Changing a nanobody against a Lacibacter PC4 domain protein

The starting design is a nanobody modelled against a transcriptional coactivator p15 (PC4) C-terminal domain-containing protein from Lacibacter, where it lies across a helix and a neighbouring strand. All structures and outcomes here are computed predictions, and none has been tested by experiment.

Target sequence: MSSNSFHIMVETKTKGKFRMEVEHYYSSAQVERFKIKGKNDRYILMEKRLDLKRQPWKVTKVDINTSNYQEAAMALRDMQDAIDSYLNQKGNKKEP

Starting nanobody: EVQLVESGGGLVQAGGSLRLSCVASGIITDNDIMAWYRQPPGNERDWVATIYQTTTLYADSVKGRFTVSRDNAKNTLYLQMNSLEPEDTATYYCWDNDRKIWGQGTLVTVSS

Predicted starting complex, target first:
Amino acid sequence: MSSNSFHIMVETKTKGKFRMEVEHYYSSAQVERFKIKGKNDRYILMEKRLDLKRQPWKVTKVDINTSNYQEAAMALRDMQDAIDSYLNQKGNKKEP
Amino acid sequence: EVQLVESGGGLVQAGGSLRLSCVASGIITDNDIMAWYRQPPGNERDWVATIYQTTTLYADSVKGRFTVSRDNAKNTLYLQMNSLEPEDTATYYCWDNDRKIWGQGTLVTVSS
Repeated sequence: MSSNSFHIMVETKTKGKFRMEVEHYYSSAQVERFKIKGKNDRYILMEKRLDLKRQPWKVTKVDINTSNYQEAAMALRDMQDAIDSYLNQKGNKKEP
Repeated sequence: EVQLVESGGGLVQAGGSLRLSCVASGIITDNDIMAWYRQPPGNERDWVATIYQTTTLYADSVKGRFTVSRDNAKNTLYLQMNSLEPEDTATYYCWDNDRKIWGQGTLVTVSS
């Protein structure tokens, strides 16, 4: 499947909301992969395993400015939830 | 209701090591985002480290000296602190990011 890009809103309890660009760059029967873009061509890579019933999300790379580590660490789950919510709202992404 | 209880704090000389433990009263797994914070005397609570699955992230001030880990069978989060400096003096708190709960804290004092 070809990649597409979209935006998510990530809400933290301490710092408010952030808008982040996400690229859905890979899809197969077993896994979907996302690049969550930060500043200066940095990013977080995540994959969602379609063959797992529990805990399908994995963070595979964190390549962001170290000054942003605290905020990113606090928001990892929120990023996953926001991607899931966006895809469910589009109506074509099958839930596990 | 899940509770977090830290232990292992104490007085240690500069250059020394200490291992902190945080025991959860409920089940924790690799999917839980867990963290350590610290609050130096008279200051705000600072982030120290986070663990999620195989990913660990550290504040610059502790990278290379501190290691976060967990033992899911024991529902316990650890912070191994090496090469301690007086600036590491603080109350250390365990944080469960998904449940938004703090432990009670354990005091670490590093003397010169």

Residues are numbered sequentially along each chain, with no antibody numbering scheme. In the binder's first loop, CDR1, Asn31 rests against target Gln55 and hydrogen bonds to target Arg77, while Ile33 lies on target Leu76 and Arg77. In CDR2, Tyr52 and Leu57 each touch both helix and strand, Thr50 meets target Ala73, and Gln53 hydrogen bonds to the strand's backbone. In CDR3, Asn97 engages target Met74, Asp98 forms a salt bridge with target Arg77, and Lys100 sits near the like charge of target Lys13. Framework residue Trp47 covers target Tyr69 and Gln70.

Each trial changes the binder and is compared with the running best, initially this starting design.

Could you say whether leucine in place of Asn31, with lysine in place of Tyr58, improves affinity for the target?

Prediction: No, computed affinity drops. Asn31 hydrogen bonds to target Arg77, whereas Tyr58 in CDR2 only grazes target Tyr69. The variant cannot be placed reliably on the target, so its contacts are unknown. Leucine's side chain cannot hydrogen bond, a plausible cost, but either change could be responsible.

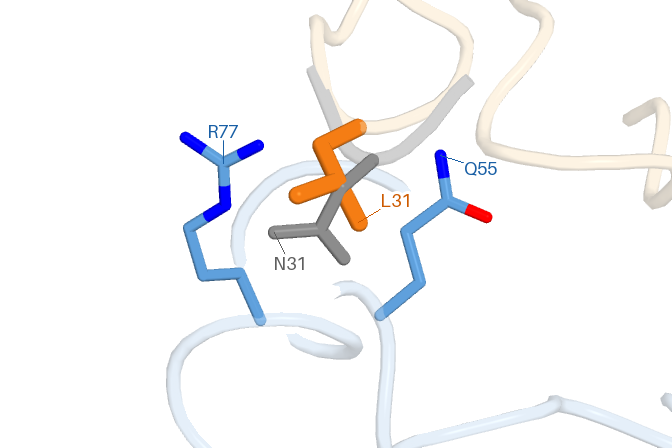
Leucine in place of Asn31 near target Gln55 and Arg77, with the old side chain gray, the new one orange and target residues blue. In every panel, a dashed line is a polar contact in that particular model; a bond that most other predictions lack is treated as absent in the text.

Suppose the binder has glutamate in place of Asn31 and phenylalanine in place of Ile33. What happens to its binding?

Prediction: It probably weakens. Both original residues touch target Arg77, and no dependable arrangement emerges for their replacements. Glutamate's charge should suit an arginine, but its extra length, or the bulk of phenylalanine against the helix, may spoil the fit.

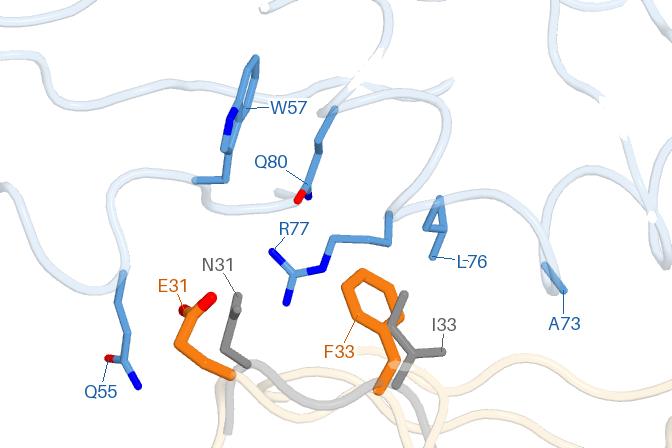
Glutamate in place of Asn31 and phenylalanine in place of Ile33, near target Gln55, Leu76 and Arg77.

Does glutamate in place of Asn97 weaken or strengthen the association?

Prediction: It does neither, leaving expected binding about the same. Asn97 touches target Met74 and hydrogen bonds to its backbone. Glutamate instead meets target Ala75 and Arg77 and bonds to the backbone of Leu76 and Arg77, but comes near the like charge of target Asp78. Elsewhere, binder Glu44 and Asp46 gain salt bridges to target Lys15, binder Tyr37 meets target Thr14, and binder Tyr52 loses its hydrogen bond to Arg77. Gains and losses may cancel, and the change is not kept.

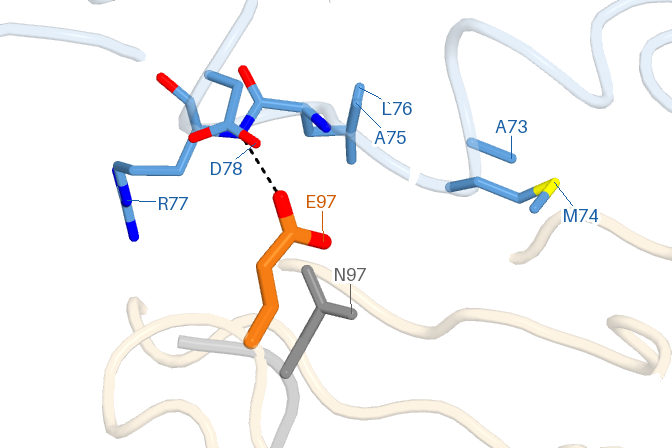
Glutamate in place of Asn97, beside target residues Ala73 through Asp78.

Does threonine in place of Asn31 confer improved recognition of the target?

Prediction: No, modelled recognition worsens. This lone change shows that position 31 matters, although the new contacts are uncertain. Threonine is polar too, but it branches near the backbone and may not reach target Gln55 and Arg77 as asparagine does.

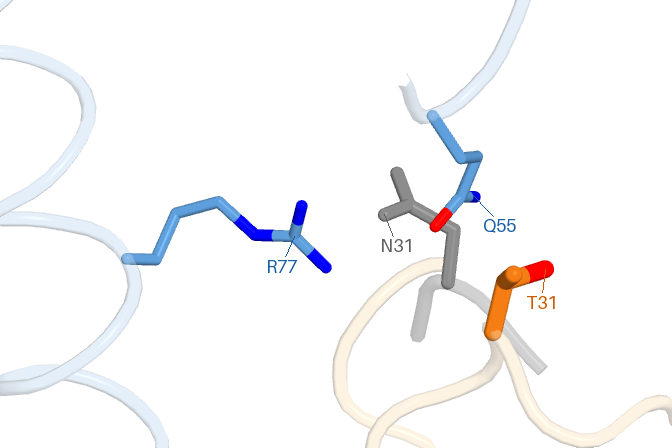
Threonine in place of Asn31, with target Gln55 and Arg77.

Can you tell whether phenylalanine in place of Tyr52, with serine in place of Thr55, improves affinity?

Prediction: No, affinity is expected to drop. Tyr52 lies against target Val59, Leu76 and Gln80 and hydrogen bonds to Arg77 and Gln80, while Thr55 merely brushes target Val59 and Val62. The variant's position is unresolved. Phenylalanine keeps the ring but lacks the hydroxyl, a likely cost, though serine may contribute.

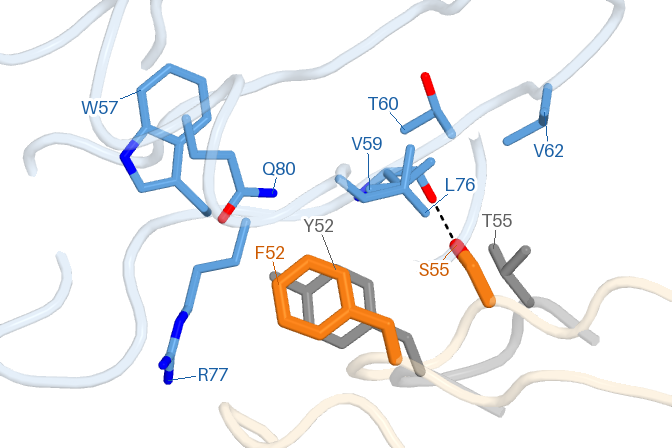
Phenylalanine in place of Tyr52 and serine in place of Thr55, near target Val59, Val62, Arg77 and Gln80.

Suppose asparagine is introduced in place of Thr29, along with phenylalanine in place of Tyr52. How does binding respond?

Prediction: It probably weakens. Thr29 in CDR1 has only a glancing contact with target Gln55, and the altered complex is too uncertain to read. Another setback without the Tyr52 hydroxyl suggests that its hydrogen bonding matters, but that change is not tested alone.

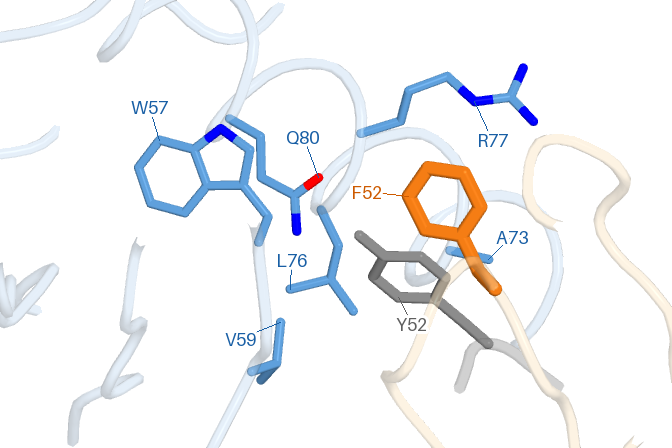
Phenylalanine in place of Tyr52, among target Val59, Leu76, Arg77 and Gln80.

Does arginine in place of Leu57 weaken or strengthen the binder's hold on the target?

Prediction: It weakens the modelled hold. Leu57 occupies a nonpolar patch formed by target Val62 on the strand and Tyr69 and Ala73 on the helix. Arginine gives no trustworthy placement, perhaps because burying its charge there is costly.

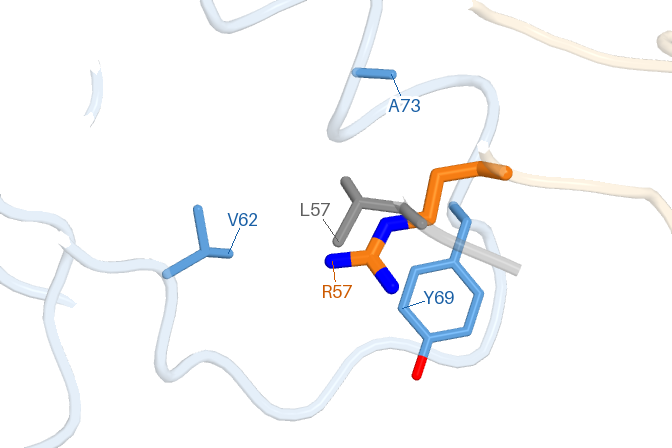
Arginine in place of Leu57, with target Val62, Tyr69 and Ala73.

Does tyrosine in place of Gln53 give better recognition of the target?

Prediction: No, recognition is predicted to worsen. Gln53 hydrogen bonds to the backbone of target Trp57 and Val59. Where tyrosine sits is unclear, but a rigid ring probably cannot follow the strand's edge as a slender, flexible amide can.

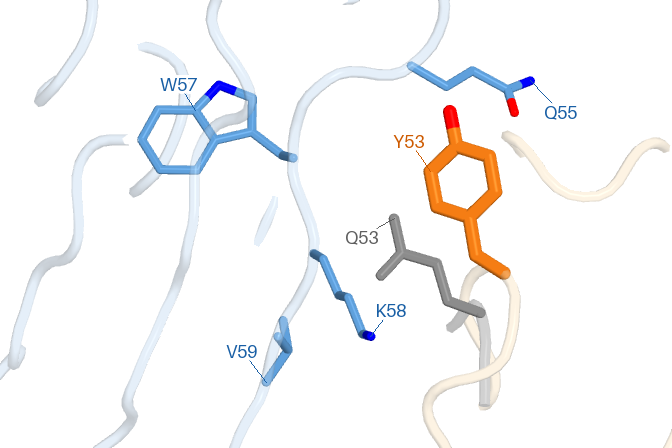
Tyrosine in place of Gln53, beside target Gln55, Trp57, Lys58 and Val59.

Could you say whether phenylalanine in place of Ile33, with glutamine in place of Tyr52, improves affinity?

Prediction: No, computed affinity falls. Both original residues lean on target Leu76, and the variant has no well-defined position. Adding a ring at 33 may crowd the helix, while removing one at 52 may leave target Val59 and Leu76 poorly covered.

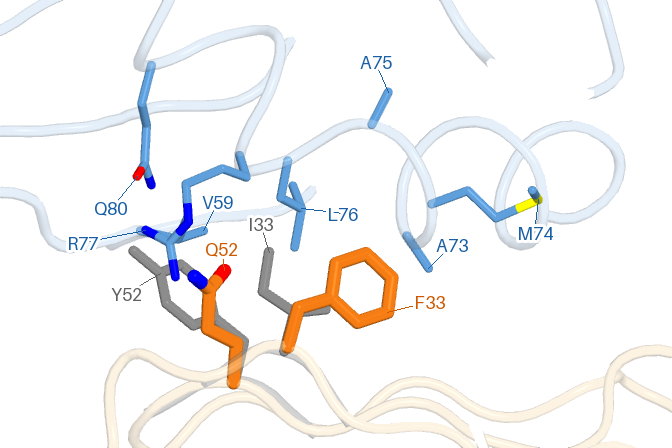
Phenylalanine in place of Ile33 and glutamine in place of Tyr52, laid onto the earlier design's pose near target Val59, Leu76 and Arg77.

Suppose the binder carries tyrosine in place of Ile33 and glutamine in place of Tyr52. What becomes of its binding?

Prediction: It likely weakens. Tyrosine adds bulk where isoleucine meets target Leu76 and Arg77, and again no contacts can be assigned. Since this trial and the previous one both remove Tyr52, neither shows that a ring at 33 is harmful by itself.

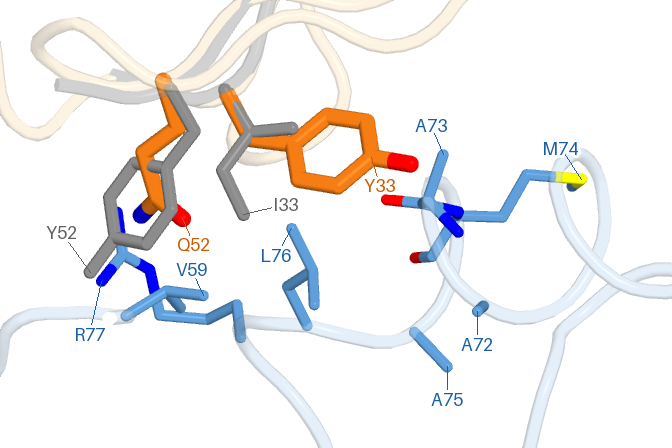
Tyrosine in place of Ile33 and glutamine in place of Tyr52, laid onto the earlier design's pose near target Val59, Ala73, Leu76 and Arg77.

Does phenylalanine in place of Leu57 weaken or strengthen the association?

Prediction: It greatly strengthens the computed association. Phenylalanine keeps leucine's contacts with target Val62, Tyr69 and Ala73 and also reaches target Leu76. The larger nonpolar side chain appears to fill the space between strand and helix more completely. The gain comes even though binder Tyr52 loses its hydrogen bond to target Arg77, and binder Gln53 its bond to the backbone of target Val59. This variant becomes the running best.

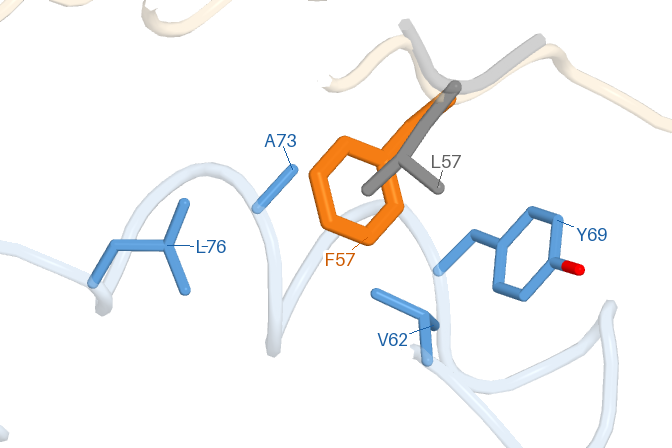
Phenylalanine in place of Leu57, with target Val62, Tyr69, Ala73 and Leu76.

Does aspartate in place of Thr55, with valine in place of Phe57, confer improved recognition?

Prediction: No, expected recognition worsens sharply. In the running best, Thr55 rests on target Val59 and Phe57 spans the nonpolar patch. The variant's contacts are undetermined, but valine is probably too small for that space, and aspartate may bring a charge against a hydrophobic neighbour.

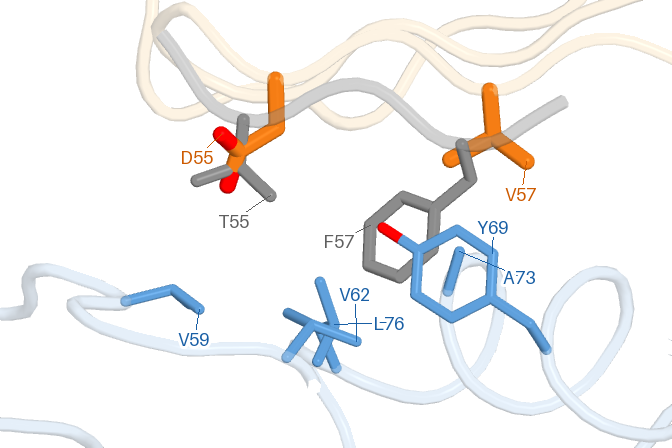
Aspartate in place of Thr55 and valine in place of Phe57, near target Val59, Val62, Tyr69 and Leu76.

Can you tell whether threonine in place of Asp98 improves affinity?

Prediction: No, modelled affinity drops steeply. Asp98 forms a salt bridge with target Arg77, which neutral threonine cannot do. With this change alone the binder no longer settles into a reliable position, suggesting that the charge pair anchors the interface.

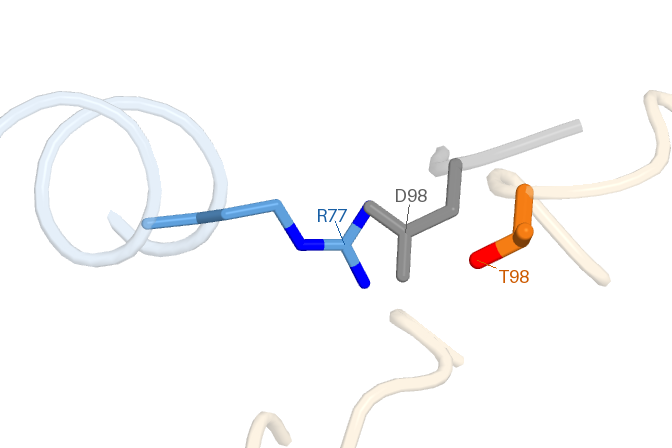
Threonine in place of Asp98, with target Arg77.

Suppose serine goes in place of Asp32 and leucine in place of Phe57. What happens to binding?

Prediction: It probably becomes much weaker. Asp32 in CDR1 only skims target Arg77, whereas Phe57 nestles between helix and strand. No clear arrangement emerges. Undoing the earlier gain at 57 could explain the result, though losing a negative charge near Arg77 may add to it.

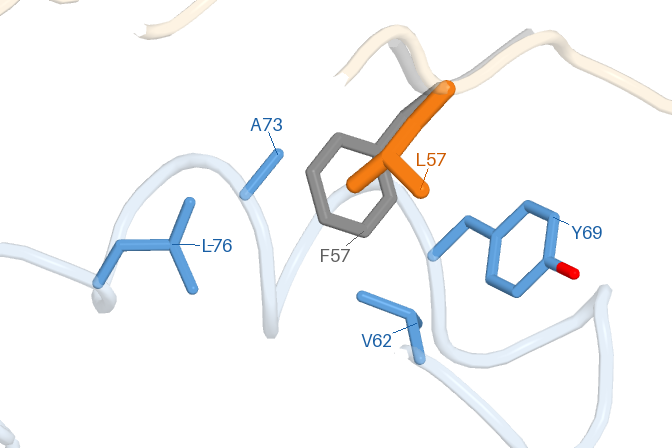
Leucine in place of Phe57, with target Val62, Tyr69, Ala73 and Leu76.

Does aspartate in place of Asn31, with glutamine in place of Asn97, weaken or strengthen the association?

Prediction: The pair strengthens the modelled association. Aspartate, nearly the same shape as asparagine, keeps the contact with target Gln55 and the backbone hydrogen bond to target Arg77, while its side chain now forms a salt bridge with that arginine. The longer glutamine retains the interactions with target Met74 and adds a hydrogen bond to the backbone of target Ala73. Binder Thr50 loses a contact with Met74. Either change or both may supply the gain, and both join Phe57 in the running best.

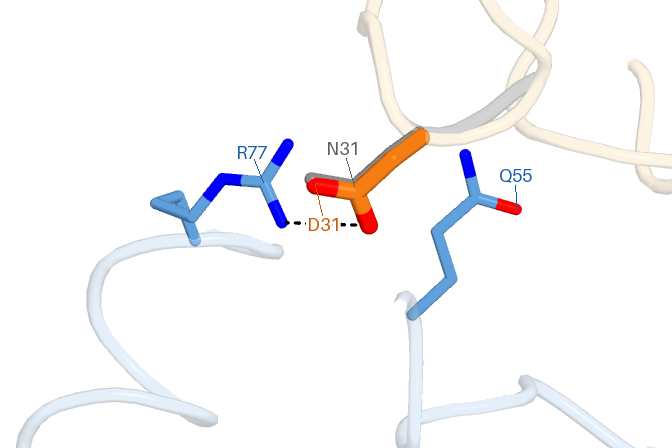
Aspartate in place of Asn31, with target Gln55 and Arg77.

Does leucine in place of Phe57, now on its own, improve recognition?

Prediction: No, computed recognition is far worse. The ring that touches target Val62, Tyr69, Ala73 and Leu76 is gone, and the binder's placement becomes doubtful. Asp31 and Gln97 apparently cannot make up for a less well-filled patch.

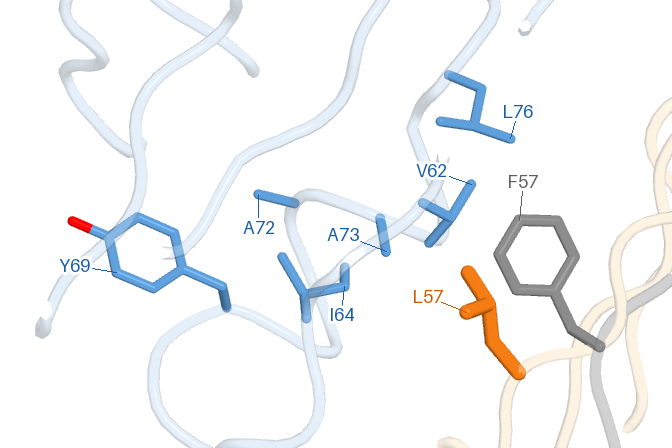
Leucine in place of Phe57, among target Val62, Ile64, Tyr69, Ala72, Ala73 and Leu76.

Could you say whether tryptophan in place of both Ile33 and Gln53 improves affinity?

Prediction: No, expected affinity falls a long way. In the running best, Ile33 lies against target Arg77 and Gln53 hydrogen bonds to the backbone of target Trp57. The new contacts cannot be established, but so large a side chain may be hard to accommodate at either site.

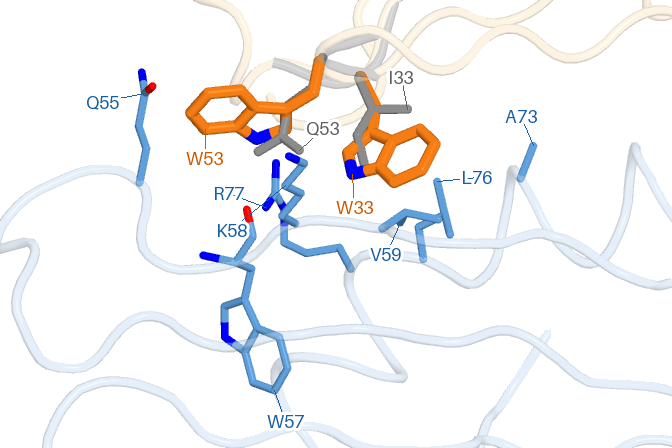
Tryptophan in place of Ile33 and Gln53, laid onto the earlier design's pose near target Trp57, Val59, Leu76 and Arg77.

Suppose tyrosine is introduced in place of Phe57. How does binding fare?

Prediction: It likely weakens greatly. Tyrosine adds only a hydroxyl to the ring lodged among target Val62, Tyr69, Ala73 and Leu76, yet no convincing complex results. The patch may lack room for that group, or a partner to hydrogen bond with it.

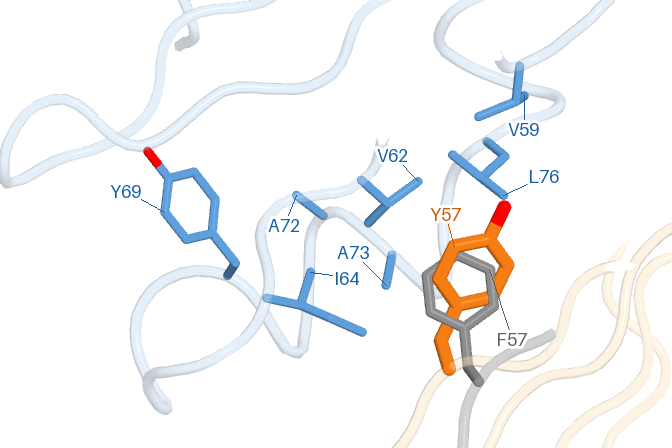
Tyrosine in place of Phe57, among target Val62, Ile64, Tyr69, Ala73 and Leu76.

Does tryptophan in place of Thr55 weaken or strengthen the association?

Prediction: It weakens the computed association. Threonine rests on target Val59, while tryptophan spreads over target Val59, Thr60, Lys61 and Val62 and hydrogen bonds to the Val59 backbone. Binder Tyr37 gains a hydrogen bond to target Gln70, but binder Asp60 loses its bond to target Thr66, and binder Gln97 its bond to the backbone of target Ala73. The binder may shift unfavorably, though the contacts do not clearly explain the decline. The change is not kept.

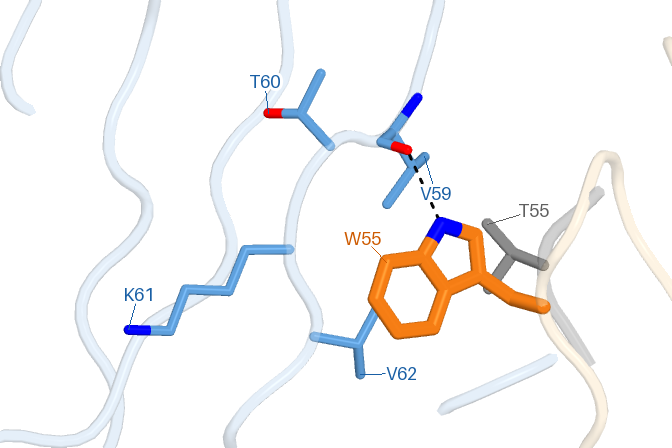
Tryptophan in place of Thr55, along target Val59, Thr60, Lys61 and Val62.

The best design overall carries aspartate in place of Asn31, phenylalanine in place of Leu57 and glutamine in place of Asn97. It is predicted to bind far better than the starting design, and its interface is modelled with confidence.

Final nanobody: EVQLVESGGGLVQAGGSLRLSCVASGIITDDDIMAWYRQPPGNERDWVATIYQTTTFYADSVKGRFTVSRDNAKNTLYLQMNSLEPEDTATYYCWDQDRKIWGQGTLVTVSS

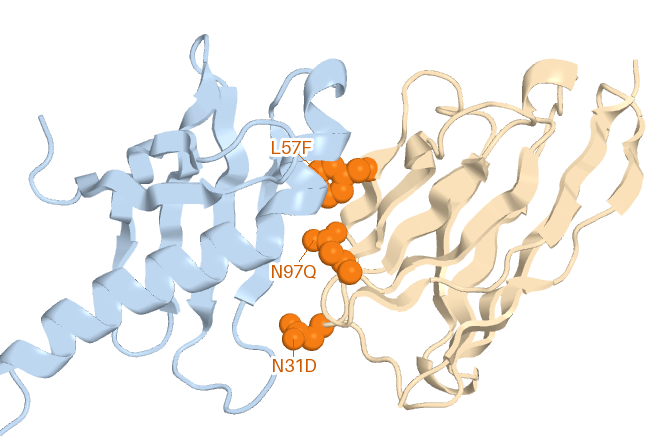
The whole final complex, with the target pale blue, the binder pale orange and the side chains that differ from the start as orange spheres.

Against this target, the predictions most clearly favor phenylalanine at binder position 57, a large nonpolar ring facing target Val62, Tyr69, Ala73 and Leu76. Smaller leucine, charged arginine and hydroxyl-bearing tyrosine all fare worse. They also favor short acidic side chains around target Arg77: Asp98 is supported by a lone change, while Asp31 improves the design in company with Gln97, whose amide reaches the helix backbone. Threonine at 31 is disfavored, as are the paired changes that put leucine or glutamate there.

Around that core, the predictions favor keeping Gln53 against the strand's backbone and a small Thr55 against target Val59. They also lean toward Ile33 beside target Arg77 and Tyr52, with its ring on target Val59 and Leu76 and its hydrogen bond to Gln80, although neither position is changed alone. Bulky aromatics at 53 and 55, and possibly at 33, are best avoided, since touching more of the target does not by itself improve predicted binding.